The target was a polyketide cyclase from Phytoactinopolyspora.

Target sequence: MRSRAFRLRTRWLIDDERQRCWEFLTAPGQRWRDWWPRLQEIHVDRADDLVGSEARCVWRSPIGYRVRTDLKLVDVVAEKRVELSVRGDVTGGAVVEFAAGSSGGTLIDVALELTPAARWMRLTTPVLRPLFMFGHRVVMRGGERGMNAVLVGRRAVD

Starting nanobody, numbered sequentially along the chain: EVQLQASGGGLVQAGGSLRLSCAASGSRILRSSWAWYRQSPGKERELVAKSKFGKTDYADSVKGRFTISNDAAKNTVDLQMNSLKPEDTAVYYCNAQVWNLRSPDPDPDDVWGQGTQVTVSS

In silico complex, binder last:
């Protein structure tokens, strides 16, 4: 039985300018686990020009289940847009757009489309769909808070 | 409002080539996929090519002859059609799935361009 796709929108409000947000998220050697609380494991294979870069991630939900995702950058418009493909326990992708917000901050908009692929997820999604959606929201809120905390902390030391 | 504008159709001899182009415009949009469909008289609209998250799919009848490509910076998608056959004659439509950032709707909209006629003569 085919599981219905998860279609999710997330907006991050980051208290820093767009160029710095871009540089942060695309930094070589970025220490993702230092600031993104639900990211349990990550292994990055960076391509020279970004497109084709891969990240193998394990995410831990707030209730304990783990989701493996293999992310690949498939298109990049510097400081404006990133497109990702996703494989692993889920398949699909995401589009990420960066825009200037009011007061000098940055809006990072994510549109995500993922279909369960792992058997455990496909079999449980008809019942557990709201739980998976909640877990995603917790993971993404943690990322927003973590990124803000790092960027604000860097300016305070400047 | 998101709008799609298609161009590049026309008349061509069998064995020839055409390149269709489609541009998206609108305030603050996120796009998840591009597609080209075609419709011959008396037939249902059929998928020709689709590009979504870096993956491309083609109808069997065009595989190896048509190539879909997109330019994220220009917000365009093209369909390069080579080795055209009379059976490729149809009205071609571009389609995109888009999120309007000003809308709270979590589901993307399907947006369609105007058709462009491609005619392949023997």
């Amino acid at each position: 039985m085919r599981s219905r796709a998860f279609r999710l929108r997330t907006r991050w409000l980051i208290d820093d300018e767009r160029q710095r947000c871009w540089e942060f998220l695309t930094a070589p050697g970025q220490r993702w686990r230092d600031w993104w609380p639900r990211l349990q494991e990550i292994h990055v294979d960076r391509a020279d020009d970004l497109v084709g870069s891969e990240a193998r991630c394990v995410w831990r939900s707030p209730i304990g289940y783990r989701v493996r995702t293999d992310l690949k950058l498939v298109d990049v418009v510097a400081e404006k847009r990133v497109e990702l493909s996703v494989r692993g326990d889920v398949t699909g992708g995401a589009v990420v757009e960066f825009a200037a917000g009011s007061s000098g901050g940055t809006l990072i908009d994510v549109a995500l489309e993922l279909t369960p692929a792992a058997r455990w997820m496909r079999l449980t999604t008809p019942v557990l769909r709201p739980l998976f959606m909640f877990g995603h929201r917790v993971v993404m809120r943690g990322g927003e808070r973590g990124m803000n905390a790092v960027l604000v902390g860097r300016r305070a030391v400047d | 409002e998101v709008q799609l504008q298609a161009s590049g159709g026309g008349l061509v001899q069998a064995g020839g080539s055409l390149r269709l182009s489609c541009a998206a415009s609108g305030s603050r949009i996120l796009r998840s996929s591009w597609a080209w469909y075609r419709q011959s008289p008396g037939k249902e609209r059929e998928l020709v090519a689709k590009s979504k998250f870096g993956k491309t799919d083609y109808a069997d009848s065009v595989k190896g002859r048509f190539t879909i490509s997109n330019d994220a910076a220009k917000n365009t998608v093209d369909l390069q059609m080579n080795s055209l056959k009379p059976e490729d004659t149809a009205v071609y439509y571009c389609n995109a799935q888009v999120w309007n950032l000003r809308s709270p709707d979590p589901d993307p909209d399907d947006v369609w361009g105007q058709g462009t006629q491609v005619t392949v003569s023997s």

All structures and binding effects described here were computed rather than measured.

Round 1 tried L30N/F53Y/W99E/N100W on the starting nanobody. Its Leu30 lay against target Glu97, Asp109 and Ala111, Phe53 covered the target patch around Gly92, Gly93 and Ala94, Trp99 rested on target Arg9 and Ala111, and Asn100 grazed that arginine. The combination was predicted to weaken binding greatly, so the starting design remained the baseline. The variant could not be placed reliably on the target. Making two hydrophobic contact residues polar may have contributed.

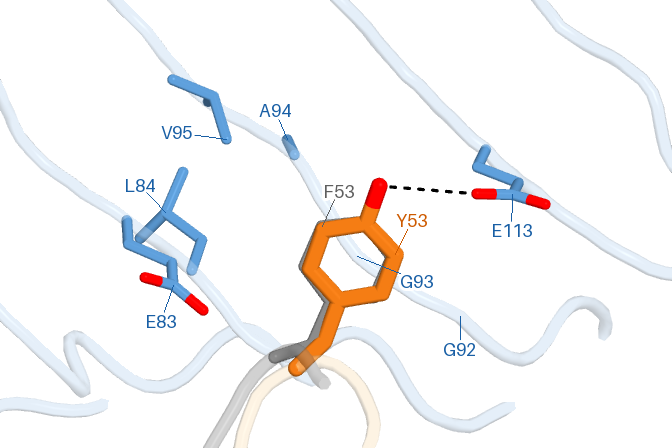
F53Y beside target Glu83, Gly93 and Glu113, with the old side chain in gray, the new one in orange and target residues in blue. Here and below, any dashes link polar atoms that lie close in one sampled model; some don't hold up in repeat predictions, and the text doesn't count them.

Round 2 made the single mutation S32I in CDR1, where the serine lightly touched target Glu83 and Val95. It was predicted to strengthen binding and became the baseline. Ile32 kept those light contacts and also reached target Ala111, while binder Arg31 and Pro104 gained backbone hydrogen bonds to target Arg81 and Arg9, respectively. A larger, nonpolar side chain probably suited the neighboring valine and alanine better than a hydroxyl did.

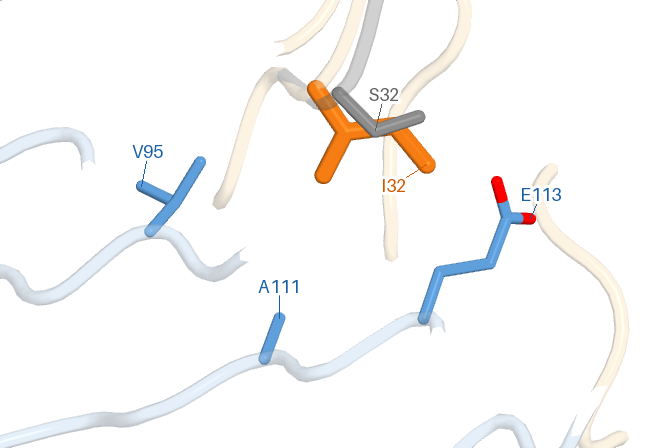
S32I with target Val95, Ala111 and Glu113.

Round 3 introduced R31I/F53W/S103A/P106G. Binder Arg31, Phe53 and Ser103 made backbone hydrogen bonds to target Arg81, Glu83 and Arg9, respectively, and Pro106 brushed target Arg7 and Arg9. Predicted binding weakened, and the set was dropped. Those bonds survived and Trp53 reached target Val95, but binder Leu30 lost target Ala111, and binder Asp105 lost its backbone bond to target Arg9. These indirect losses may have outweighed the added contact.

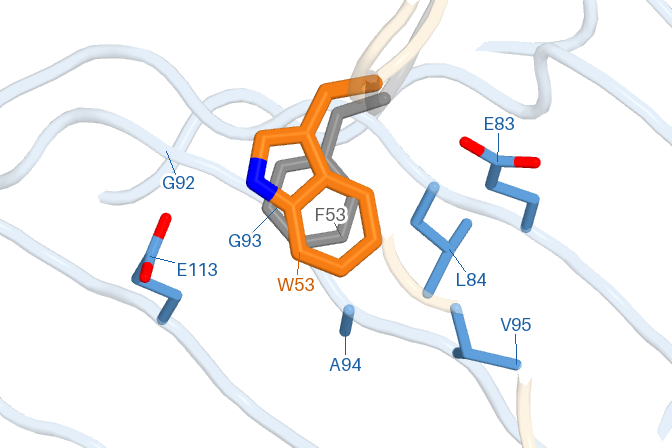
F53W with target Gly93, Val95 and Glu113.

Round 4 tested L30I/P106G. Leu30 sat on target Val95, Glu97 and Ala111, while Pro106 in CDR3 skimmed target Arg7 and Arg9. The pair was predicted to strengthen binding and was carried forward. Ile30 added target Asp109 to its contacts, whereas Gly106 had no lasting contact. Isoleucine's branching may have fitted the target's strands better, or glycine may have relaxed the loop; the two effects were not separated.

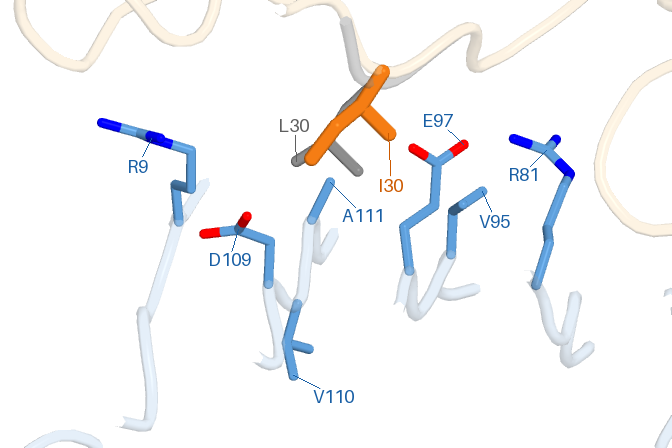
L30I with target Val95, Glu97, Asp109 and Ala111.

In round 5, P104G replaced a CDR3 proline that had no stable contact with the target. Predicted binding was essentially unchanged, and the baseline stood. Gly104 made a backbone hydrogen bond to target Arg9, and binder Asp105 engaged target Leu8 and Arg9. The cost of ordering a more flexible loop may have offset these gains.

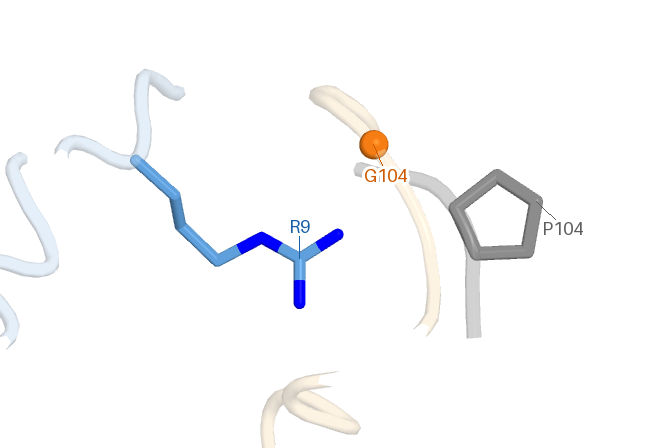
P104G beside target Arg9.

Round 6 applied I29R/F53Y. Ile29 just reached target Glu97, and Phe53 lay over target Glu83, Gly92, Gly93, Ala94 and Glu113. The mutations were predicted to weaken binding and were discarded. Tyr53 added a hydrogen bond to target Glu113, but Arg29 found no steady partner and binder Leu101 lost target Asp109. An extra hydrogen bond need not pay off, since both partners must give up water, though either mutation could have been responsible.

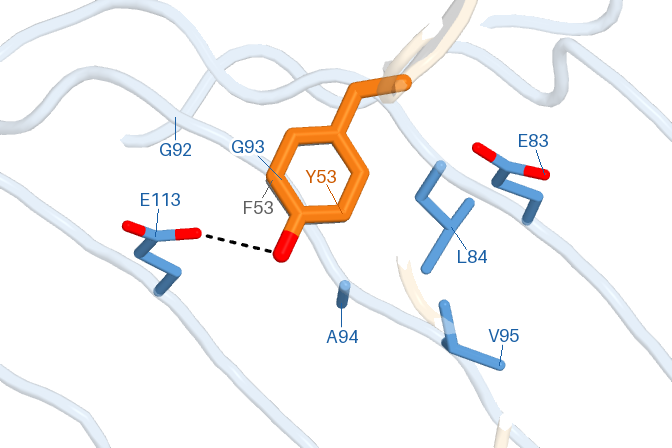
F53Y with target Glu83, Ala94 and Glu113.

Round 7 combined I29L/I30V/L101I/S103E. Ile29 and Ser103 grazed target Glu97 and Arg9, respectively; Ile30 spanned target Val95, Glu97, Asp109 and Ala111; and Leu101 met target Arg9 and Asp109. Modelled binding weakened sharply, leaving the baseline in place. Val30 and Ile101 both lost target Asp109, and Val30 also lost target Ala111. Even conservative swaps apparently cost useful reach across the strands.

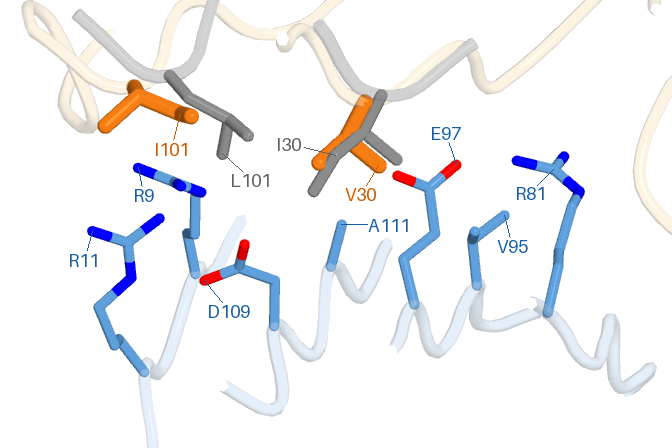
I30V/L101I with target Arg9, Val95, Asp109 and Ala111.

Round 8 brought in R31T/I32V/R102W/P108A. Arg31 had a backbone bond to target Arg81, Ile32 leaned on target Val95, Pro108 met target Arg7, and Arg102 had no regular partner. This set was predicted to weaken binding substantially and was rejected. Thr31 kept the backbone bond and Trp102 stayed unengaged, while Val32 lost target Val95 and Ala108 only skimmed target Arg7. The smaller side chains at 32 and 108 plausibly loosened the fit.

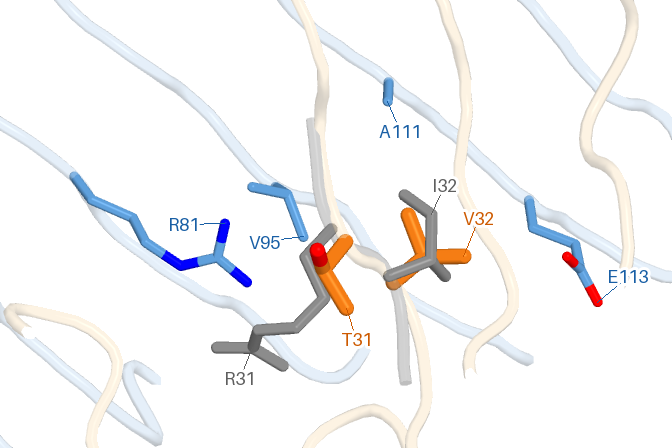
R31T/I32V with target Arg81, Val95 and Ala111.

Round 9 altered CDR3 with L101P/S103T/P104G/P108W. Leu101 contacted target Arg9 and Asp109, Ser103 brushed that arginine, Pro104 had no lasting contact, and Pro108 rested on target Arg7. Together they were predicted to strengthen binding, and all four entered the baseline. Trp108 lay across target Arg7, Arg9 and Ala111 and hydrogen-bonded to target Glu113. Pro101 retained target Asp109, while Thr103 and Gly104 made little or no contact. An indole can stack against arginines and donate a hydrogen bond, making Trp108 a likely contributor, although it was not tested alone.

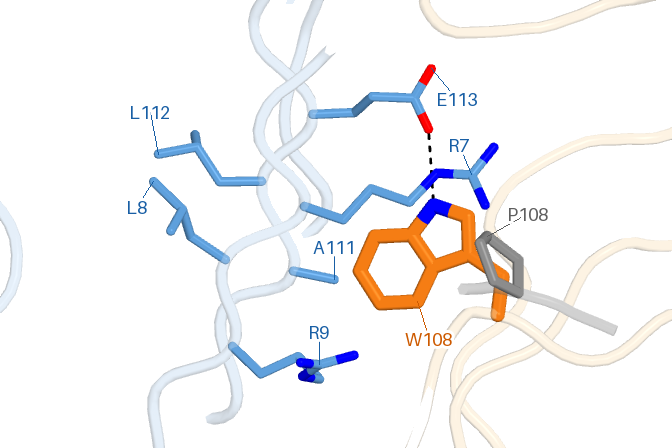
P108W with target Arg7, Arg9, Ala111 and Glu113.

Round 10 tried W99L/W108E. Both tryptophans touched target Arg9 and Ala111, with Trp99 also meeting target Asp109 and Trp108 target Arg7 and Glu113. Binding was predicted to weaken greatly, so both were restored. Leu99 held only target Ala111. Glu108 formed a salt bridge with target Arg7 but sat near the negatively charged target Glu113. The new charge pair probably could not replace the broad aromatic surfaces.

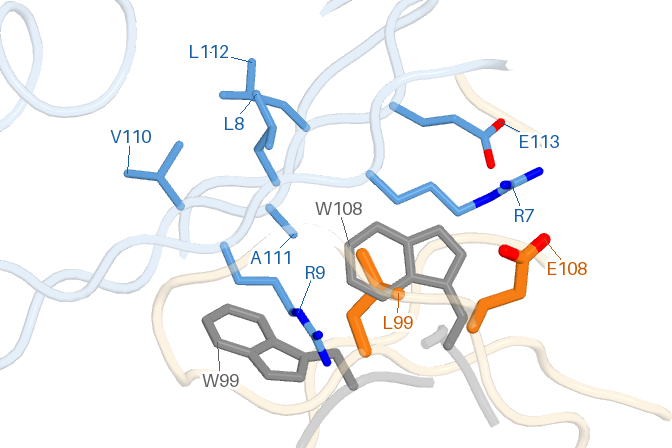
W99L/W108E with target Arg7, Arg9, Ala111 and Glu113.

Round 11 made G54E in CDR2, where the glycine lightly touched target Val74 and Glu83. The mutation was predicted to weaken binding and was not kept. Glu54 pressed against target Val74, so the contacts offered no clear explanation. The site may have little room for a side chain, or the loop may need a backbone shape that glycine adopts easily.

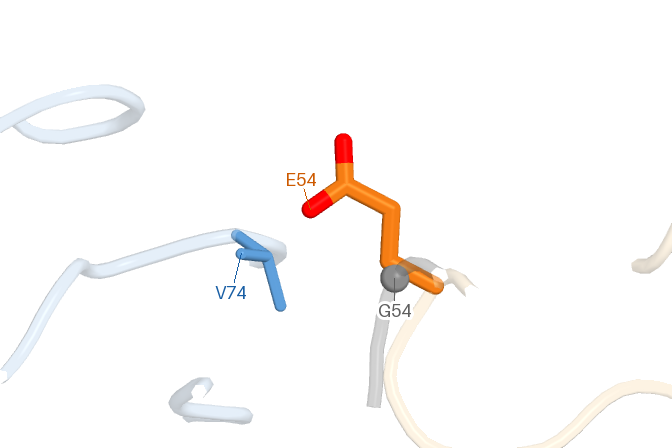
G54E beside target Val74.

Round 12 tested I32L/F53N/G54S/P101F. Ile32 and Gly54 both skirted target Glu83, Phe53 covered target Gly92 through Ala94, and Pro101 met target Asp109. Computed binding became far weaker, and the baseline held. No dependable bound arrangement emerged. Losing the ring over the target's glycines is one possible cause, since their exposed backbone offers a flat surface for an aromatic group.

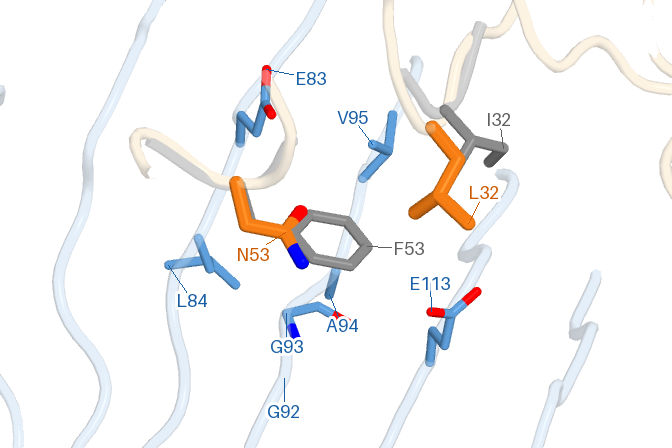
I32L/F53N, overlaid on the baseline's pose, with target Gly92, Gly93, Ala94 and Val95.

Round 13 introduced R28H/K52Y/D107Q/W108Y. Binder Arg28, Lys52 and Asp107 formed salt bridges with target Asp109, Glu113 and Arg7, respectively, and Trp108 hydrogen-bonded to that glutamate. The set was predicted to weaken binding severely and was dropped. All those interactions vanished, although Tyr108 still lay on target Arg7 and Arg9. Lost charge complementarity was a likely cause, but no single bridge could be singled out.

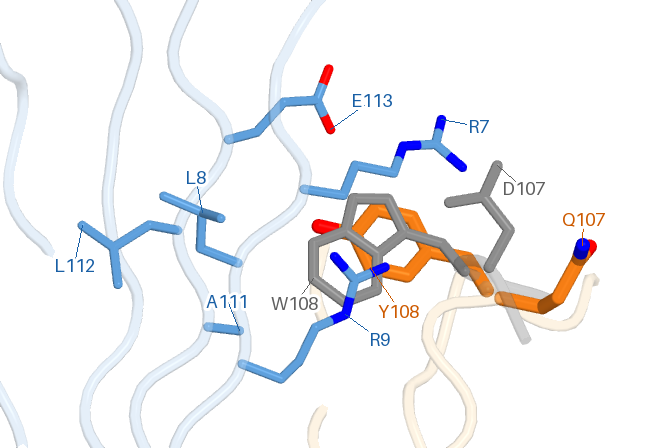
D107Q/W108Y with target Arg7, Arg9 and Glu113.

Round 14 applied W99Y/P101L. Trp99 rested on target Arg9, Asp109 and Ala111, and Pro101 shared the aspartate. Predicted binding stayed about level, and neither mutation was adopted. Tyr99 contacted and hydrogen-bonded to target Arg9, and Leu101 kept target Asp109. Binder Arg28 lost its salt bridge and Trp108 its hydrogen bond, so gains and losses may have cancelled.

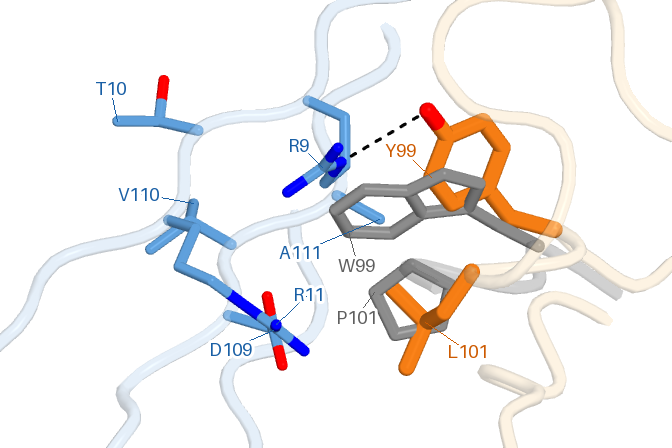
W99Y/P101L with target Arg9, Asp109 and Ala111.

Round 15 examined R31Y/W99T. Arg31 had a backbone bond to target Arg81, with the positive charges close together, while Trp99 covered target Arg9, Asp109 and Ala111. The prediction showed no appreciable change in binding, so the baseline stayed. Tyr31 preserved the bond without the repulsion, and Thr99 touched and hydrogen-bonded to target Arg9. Those features perhaps compensated for the missing indole.

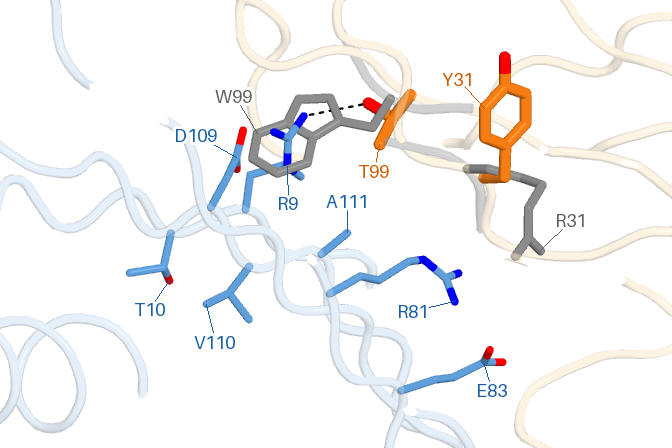
R31Y/W99T with target Arg9, Arg81 and Asp109.

Round 16 combined R28N/I32Q/P101N/W108Y. Arg28 and Pro101 engaged target Asp109, Ile32 grazed target Glu83, Val95 and Ala111, and Trp108 spanned target Arg7, Arg9, Ala111 and Glu113. The mutations were predicted to weaken binding and were set aside. Gln32, Asn101 and Tyr108 hydrogen-bonded to target Glu113, Arg9 and Arg7, respectively, but Asn28 disengaged and Tyr108 covered less of the target. The polar gains apparently did not repay the lost salt bridge and packing.

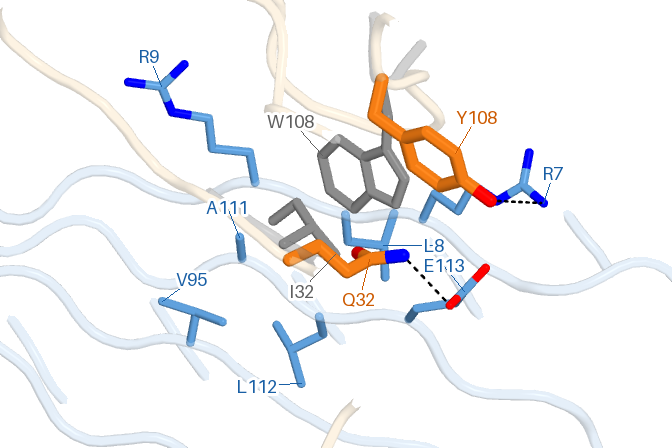
I32Q/W108Y with target Arg7, Val95 and Glu113.

Round 17 tried G54L/G106T. Gly54 brushed target Val74 and Glu83, and Gly106 had a backbone hydrogen bond to target Arg9. A large weakening of binding was predicted, and the pair was rejected. Leu54 lay against target Val74 and Asp75, and Thr106 kept the bond, so contacts alone did not explain the result. As with G54E, replacing glycine may have strained a loop.

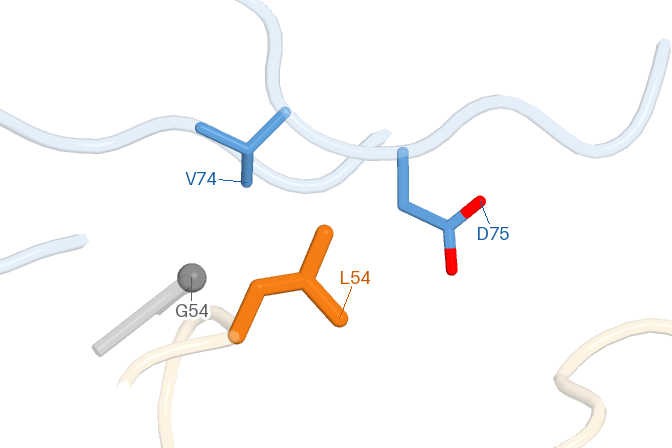
G54L beside target Val74 and Asp75.

The best design was the baseline from round 9, carrying L30I/S32I/L101P/S103T/P104G/P106G/P108W. These mutations were predicted to strengthen binding greatly over the start, with a confidently modelled interface.

Final sequence: EVQLQASGGGLVQAGGSLRLSCAASGSRIIRISWAWYRQSPGKERELVAKSKFGKTDYADSVKGRFTISNDAAKNTVDLQMNSLKPEDTAVYYCNAQVWNPRTGDGDWDDVWGQGTQVTVSS

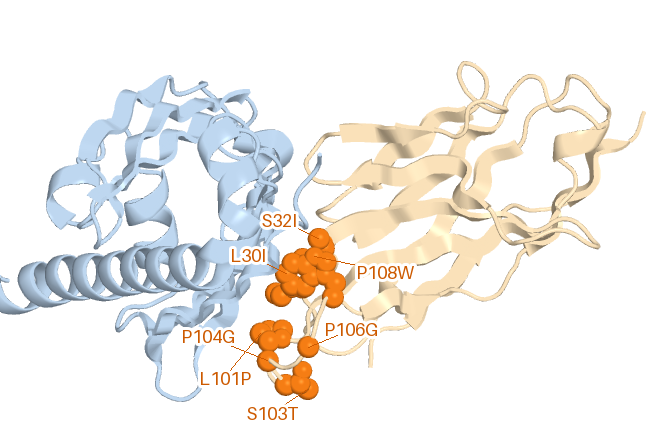
The final complex, with the target in pale blue, the binder in pale orange and side chains that differ from the start as orange spheres.

Against this target, the predictions favored nonpolar and aromatic side chains laid across its strands, supported by matched charges. In CDR1, that meant isoleucines at 30 and 32 near target Val95. In CDR2, it meant Phe53 over target Gly92 through Ala94, followed by glycine at 54. In CDR3, the favored loop placed Trp108 across target Arg7, Arg9 and Ala111, with a hydrogen bond to target Glu113. Binder position 99 accepted tryptophan, tyrosine or threonine in designs where it still engaged target Arg9. Binder Arg28, Lys52 and Asp107 supplied salt bridges to target Asp109, Glu113 and Arg7.

The predictions disfavored adding a side chain at 54. On the less certain evidence of combined mutations, they also disfavored replacing Phe53 or Trp108, shrinking the isoleucines at 30 and 32, and trading packing or salt bridges for extra hydrogen bonds.